Biochemist: The target is peptide deformylase from Micrococcaceae, an enzyme that removes the formyl group from newly made proteins, and the binder is a nanobody.

The target sequence, possibly a single domain, is: MSSESNNHSSTHSNEPQADAPERAPFSSEPLPLVHVGDPVLRQVCDDWDGSDTPELRELVERMVATMHDAPGVGVAAPQVGVNLRLAVLEDLYEIPASFAEAREREKLELMVVLNPSYEPIGDRTATHYEGCLSMPGYTAAVERPADIRATWQDLDGNLHIRDLSGWQARIFQHETDHLAGIIYIDKAHIRSICTDENYAGLWAEPTPHEVREALQF

The starting nanobody is: EVQLLESGGGEVQPGGSLRLSCAASGFTISRYLMSWYRQAPGKQREWVSTIVGRGSAYYAESVKGRFTISRDNAKNTLYLQMSSLRAEDTAVYYCAKMGPGGLSLGGWPPRADYWGQGTLVTVKP

Folding the sequences together gives this model.
Amino acid sequence: MSSESNNHSSTHSNEPQADAPERAPFSSEPLPLVHVGDPVLRQVCDDWDGSDTPELRELVERMVATMHDAPGVGVAAPQVGVNLRLAVLEDLYEIPASFAEAREREKLELMVVLNPSYEPIGDRTATHYEGCLSMPGYTAAVERPADIRATWQDLDGNLHIRDLSGWQARIFQHETDHLAGIIYIDKAHIRSICTDENYAGLWAEPTPHEVREALQF
Amino acid sequence: EVQLLESGGGEVQPGGSLRLSCAASGFTISRYLMSWYRQAPGKQREWVSTIVGRGSAYYAESVKGRFTISRDNAKNTLYLQMSSLRAEDTAVYYCAKMGPGGLSLGGWPPRADYWGQGTLVTVKP
Repeated sequence: MSSESNNHSSTHSNEPQADAPERAPFSSEPLPLVHVGDPVLRQVCDDWDGSDTPELRELVERMVATMHDAPGVGVAAPQVGVNLRLAVLEDLYEIPASFAEAREREKLELMVVLNPSYEPIGDRTATHYEGCLSMPGYTAAVERPADIRATWQDLDGNLHIRDLSGWQARIFQHETDHLAGIIYIDKAHIRSICTDENYAGLWAEPTPHEVREALQF
Repeated sequence: EVQLLESGGGEVQPGGSLRLSCAASGFTISRYLMSWYRQAPGKQREWVSTIVGRGSAYYAESVKGRFTISRDNAKNTLYLQMSSLRAEDTAVYYCAKMGPGGLSLGGWPPRADYWGQGTLVTVKP
């Protein structure tokens, strides 16, 4: 739980190339988030062609900074206005044990995923509330496969295939969907939509148990 | 304007009990996640307990079974009933109003918007 480190004054940690080699440390400044209604969030993003460039590495670092600043557990490139099949995922927050157990939520070290895809494993599903940094102020319940086979490339171009479960699988699906122009609300139970305030005040529970009955979804 | 005022801290023997209070003004506590945190000398502030608007309560493992969070909506006041106190419970205890965001984090816990000034609890060795 990094709730106190909402630090960021906007600073000029912009591109330092004017006086430095192209290989100098890259900018860590967050990028502006794009919000729903912007067409960039509805495009099918371009595949990464395998080019490992300083510009790509800087983008990744700035996306990570954006995720930390928000704060969030994932940022997809279209959310910062970039048409590329790239996302960053990380989940190192401390949460109560009952929530972690119910959501099958385990810590996830930083993952940088290029050209990701996933397929469900078996028929197990889970329904949980999600939100999106590009749709502030609202949350809704989404049913997703609980177990997936995830495929992605890392920045070195190596192919990874991993079976993911629980919250890690949910994050991976959420961010990968962005790269196909799919936002979580597209898959949500419409009747479940809450403002963040009402969800936090009325319905924040380990799973959407009482809220499902109350909102009839 | 939001204000949170903690009280009820003091010295207590091991095994003893204390009840902390947090009087809130400028908002309705039942509409927000309300939390207690604590900070022992030389340590980082750590989460203790949270009550959600519907009244469900959640606890850090180190205090579960010994502490009870509650509130009185009519008085707009949050409480922490502490029992079976131990030396390691010595800390400044803070009341926090949690912000409405953070659901994109997987929903727990959001960042605190406001903190009280704290109340000291000392459990004698």

Where does it sit?

Structural biologist: Every structure here, like every gain, loss or tie, is a computed estimate rather than a measurement. Numbering runs sequentially along each chain, with no antibody scheme. The nanobody's CDR1 and CDR2 meet a largely helical, acidic stretch of the target from D196 to E210. CDR3 also reaches target P71 and L133, and shares with CDR2 a nonpolar patch formed by target I95, P96 and F99.

Biochemist: The first step pairs R54H with Y58L in CDR2. How does it fare?

Structural biologist: It ranks worse than the start. Binder R54 forms salt bridges with target E205 and E210 and hydrogen-bonds to the L202 backbone, while binder Y58 rests on target P96, F99 and P206. The variant cannot be placed reliably, and this step alone cannot divide the blame.

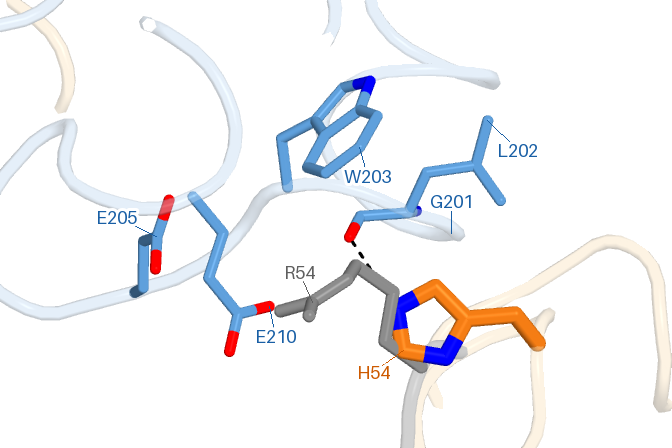
R54H near target L202, W203, E205 and E210, with the old side chain gray, the new one orange and target residues blue. Each close-up shows one of several predicted models, with close polar atoms joined by dashes; the text follows the consensus of the predictions, so the two can differ.

Biochemist: What about R54Y alone?

Structural biologist: Predicted affinity falls. There is no dependable model of the new contacts, but tyrosine lacks the positive charge that pairs with the target's glutamates, which is a plausible cause.

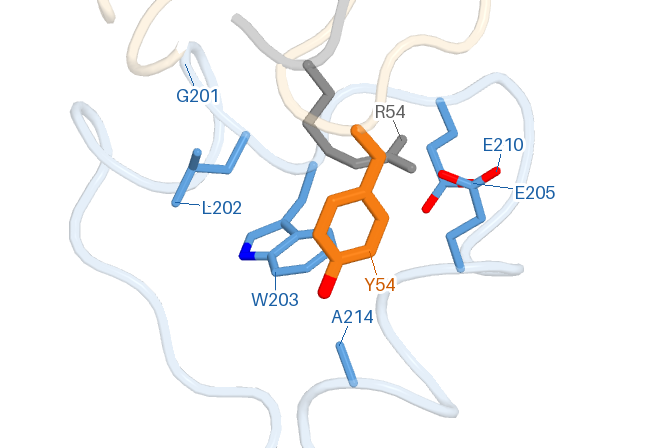
R54Y beside target L202, W203, E205 and E210.

Biochemist: And L105H, in CDR3?

Structural biologist: It ranks about level with the start. The leucine only grazes target V73 and R105. Histidine settles against target G72 and V73, but binder S104 loses its contact with target L133, so the changes may cancel.

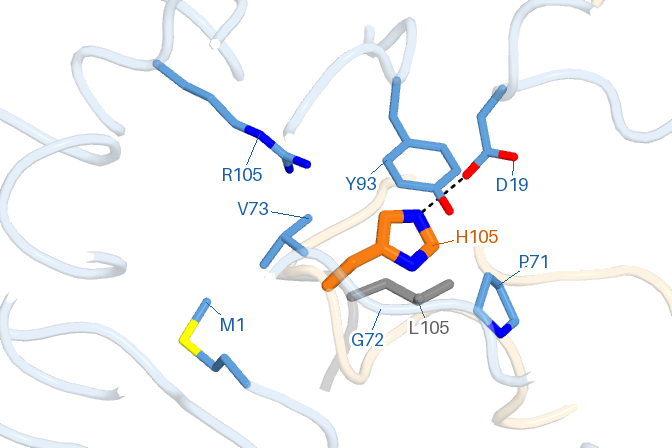
L105H with target P71, G72, V73, Y93 and R105.

Biochemist: What does L105S do there?

Structural biologist: The ranking is essentially unchanged. Serine just brushes target G72 and G131, and the pose shifts. Target E205 trades its salt bridge with binder R54 for a hydrogen bond with binder Y58, which leaves target P206. The side chain at binder position 105 seems to matter little here.

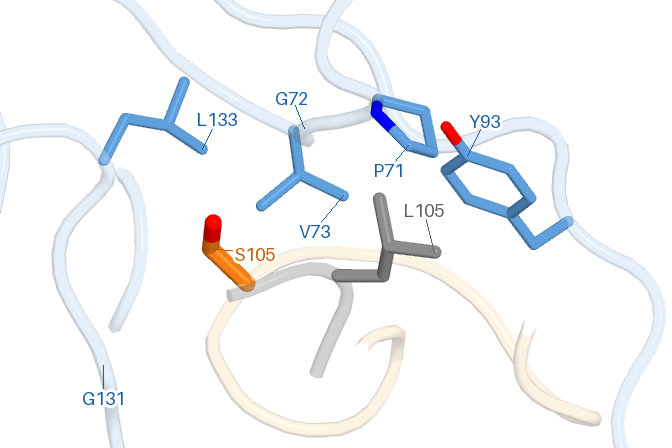
L105S with target G72, V73, G131 and L133.

Biochemist: How about V52M, in CDR2?

Structural biologist: That is a tie, so the start remains the current lead. Valine skims target G201 and A204, and the longer methionine lies against A204. Binder S56 and Y58 gain hydrogen bonds to target E205 while R54 loses its salt bridge there, apparently an even exchange.

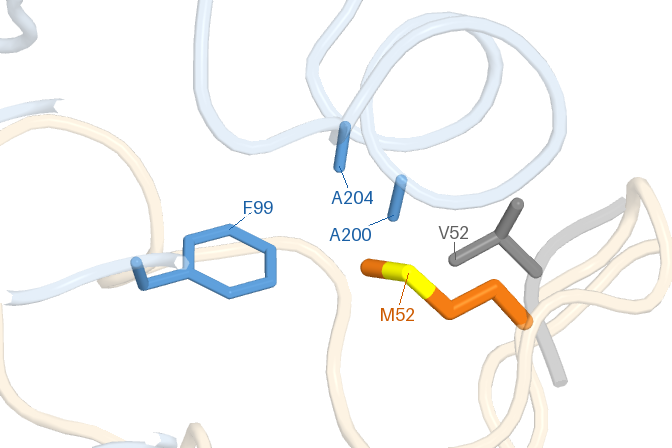
V52M near target F99, A200 and A204.

Biochemist: What happens with Y58L by itself?

Structural biologist: It is a predicted loss. The tyrosine ring offers a broad face to target P96, F99 and P206, and aromatic rings pair well with both proline and phenylalanine. Leucine probably covers that surface less well, although its placement is uncertain.

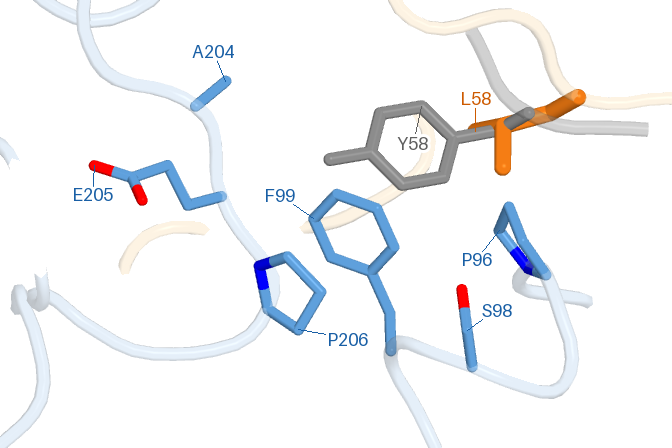
Y58L among target P96, F99, E205 and P206.

Biochemist: The next step combines P100L and S104A in CDR3. What is the result?

Structural biologist: It ranks better and becomes the current lead. Binder P100 touches target D196 and E197, whereas leucine keeps only E197. Binder S104 lies against target L133, whereas alanine scarcely reaches E130 and G131. These contacts don't explain the gain, and neither swap can claim it alone.

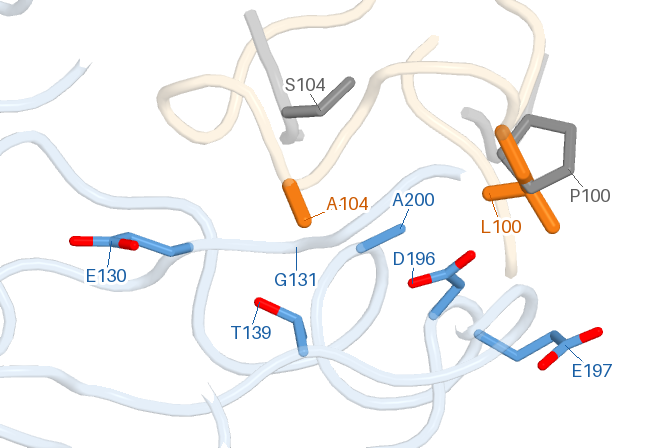
S104A and P100L near target E130, G131, D196 and E197, with the old binder laid onto the new pose.

Biochemist: On that background, what do G53Q and Y58L in CDR2 give?

Structural biologist: A large predicted loss. In the current lead, binder G53 lightly touches target A200 and G201, and binder Y58 meets target F99 and P206. The variant has no trustworthy pose. Y58L is already unfavorable in the starting design, and glutamine may add crowding.

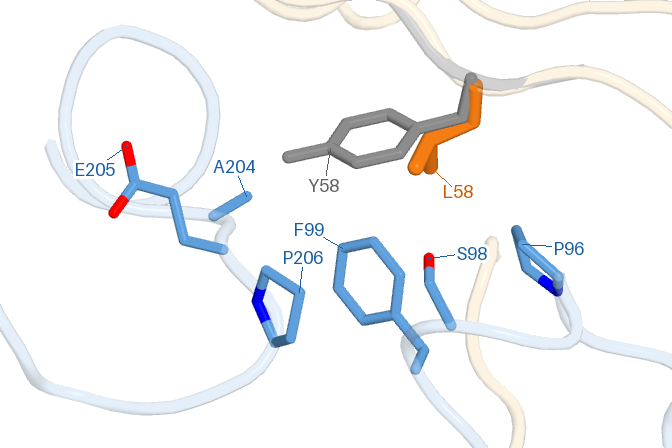
Y58L near target P96, F99 and P206, with the variant laid onto the earlier design's pose.

Biochemist: And G53Y together with G101D in CDR3?

Structural biologist: That ranks far worse. Both glycines make only glancing contact, binder G53 with target A200 and G201, and binder G101 with target P71. Added bulk or charge could disrupt the fit, but without a reliable pose the cause stays open.

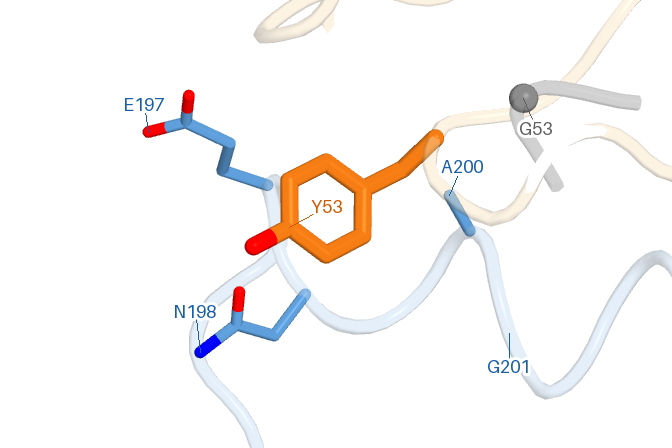
G53Y beside target E197, N198, A200 and G201.

Biochemist: What does the single swap G53H show?

Structural biologist: Predicted affinity falls steeply. The new contacts are unresolved, but this time position 53 is isolated. Every variant with a bulky residue there fares badly, which suggests that the close approach to target A200 and G201 needs glycine's small size or backbone freedom.

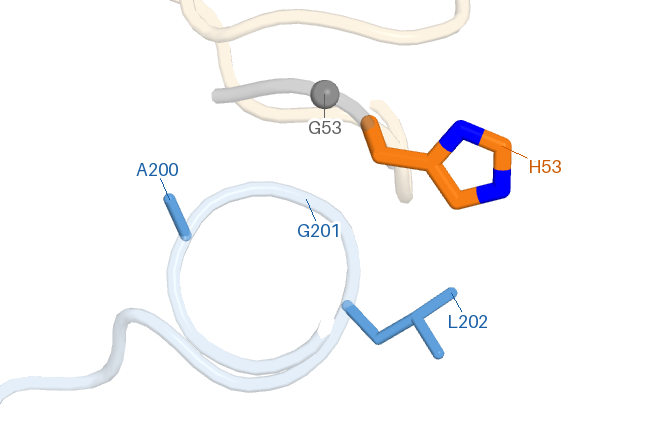
G53H beside target A200, G201 and L202.

Biochemist: How does G106M, in CDR3, compare?

Structural biologist: It is superior by the score and is carried forward. Glycine offers only a backbone hydrogen bond to target R103. Methionine makes one to target R105 instead, and its side chain lies across target P71, G72, V73 and Y93. Covering that largely nonpolar patch probably helps. Binder S56 also gains a hydrogen bond to target E205.

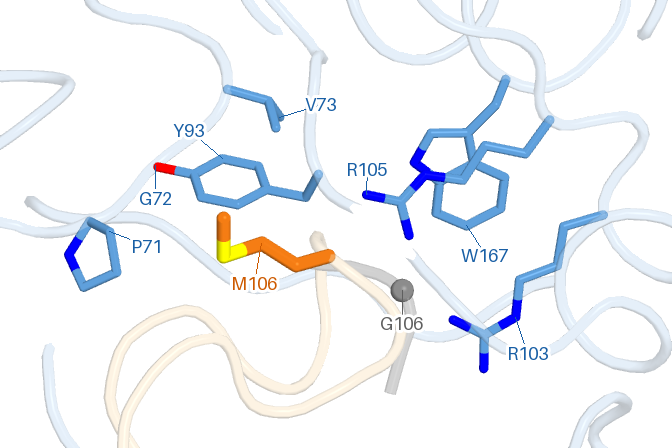
G106M with target P71, G72, V73, Y93, R103 and R105.

Biochemist: What about R54L with Y58F?

Structural biologist: The pair is far inferior by the score. Leucine still touches target L202 and W203, but gives up arginine's salt bridge to E210 and the hydrogen bonds to the G201 and L202 backbones. Phenylalanine keeps target F99 and adds P206, but has no hydroxyl to bond with E205. Lost polar contacts are the likely cost, though the two swaps aren't separated here.

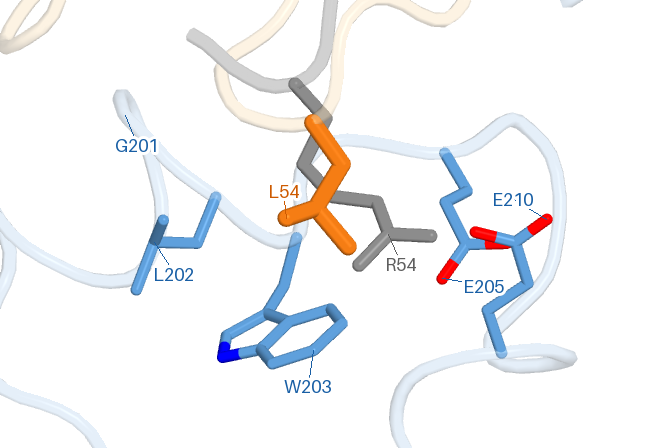
R54L with target G201, L202, W203, E205 and E210.

Biochemist: In CDR1, what follows from L33F?

Structural biologist: Predicted affinity rises, and the swap joins the current lead. Leucine contacts target A200, while the larger ring spans both A200 and A204. The small alanines presumably leave room for it, and the extra packing seems to outweigh the loss of backbone hydrogen bonds from binder G53 and R54 to target G201.

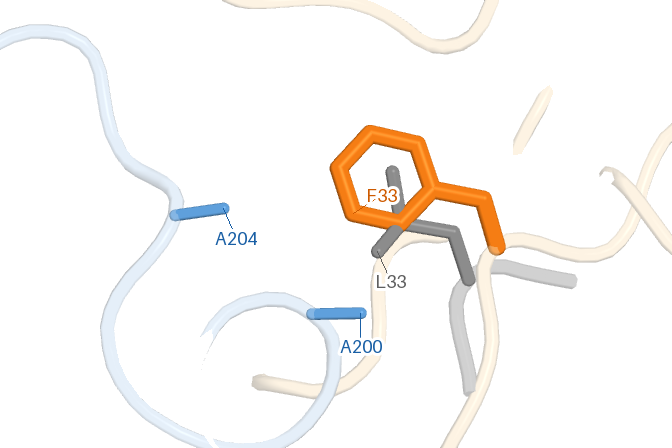
L33F beside target A200 and A204.

Biochemist: And Y32F in CDR1, combined with A104S in CDR3?

Structural biologist: That is a predicted gain, and both swaps are kept, returning position 104 to serine. Binder Y32 leans on target E197 and hydrogen-bonds to it, whereas phenylalanine hardly reaches it. Binder residue 104 keeps its backbone hydrogen bond to target R103 and moves its packing from target E130 to Y199. The contacts offer no clear reason for the gain, and the credit belongs to the pair.

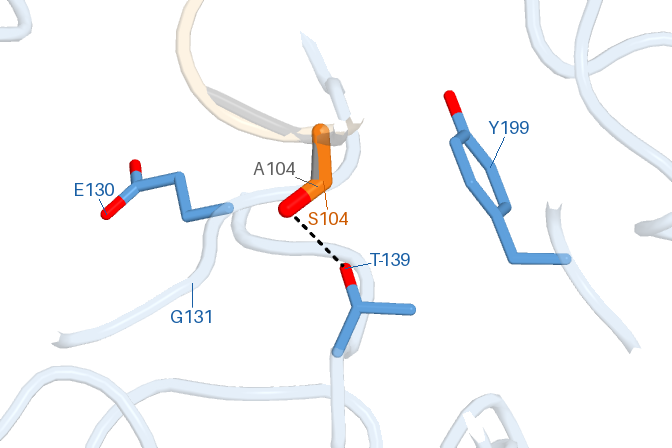
A104S with target E130, G131, T139 and Y199.

Biochemist: What does R54L do on its own?

Structural biologist: It ranks far worse than the current lead. Leucine retains contact with target L202 but loses the hydrogen bond to its backbone, the contact with W203 and the salt bridge to E210. Binder L105 also moves from target G131 to V73 and E130. As with histidine and tyrosine, the replacement apparently cannot match arginine's combined reach, charge and hydrogen bonding.

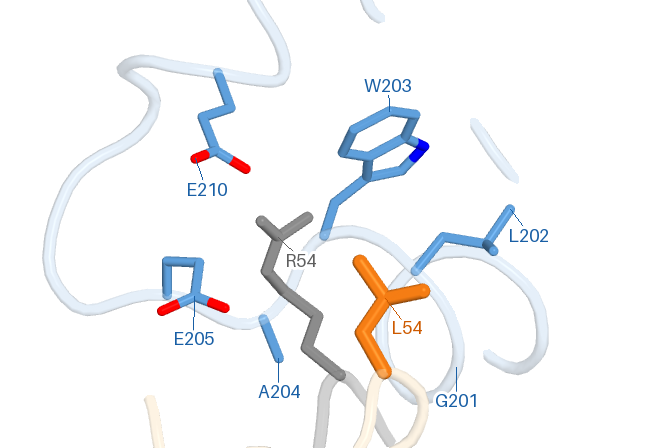
R54L near target L202, W203, E205 and E210.

Biochemist: Which design is best overall?

Structural biologist: The one carrying Y32F, L33F, P100L and G106M. It ranks far better than the start, and its interface is predicted with confidence.

Its sequence is: EVQLLESGGGEVQPGGSLRLSCAASGFTISRFFMSWYRQAPGKQREWVSTIVGRGSAYYAESVKGRFTISRDNAKNTLYLQMSSLRAEDTAVYYCAKMGLGGLSLMGWPPRADYWGQGTLVTVKP

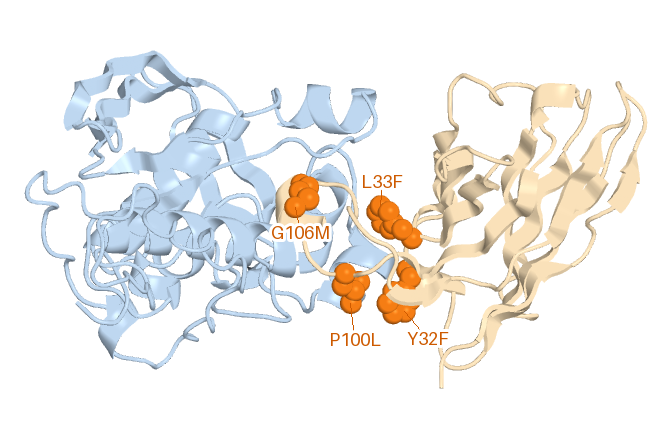
The whole final complex, with the target pale blue, the binder pale orange and side chains that differ from the start as orange spheres.

Biochemist: So what does this target want from a binder?

Structural biologist: The predictions favor positive charge facing its acidic stretch, above all binder R54, which reaches target E210 and the L202 backbone. Binder R31 pairs with target E197 too, though no swap tests it.

They also favor broad nonpolar contacts: an aromatic ring at binder position 33 over target A200 and A204, tyrosine at 58 against target F99, and methionine at 106 across target P71 to V73 and Y93. Binder W108, also untested, covers target I95, P96 and F99. Binder F32, L100 and S104 have support only from paired swaps, while positions 52 and 105 tolerate the replacements tried without benefit.

The predictions argue against replacing binder R54, putting leucine at 58, or adding bulk at 53, where glycine is favored despite making so little contact.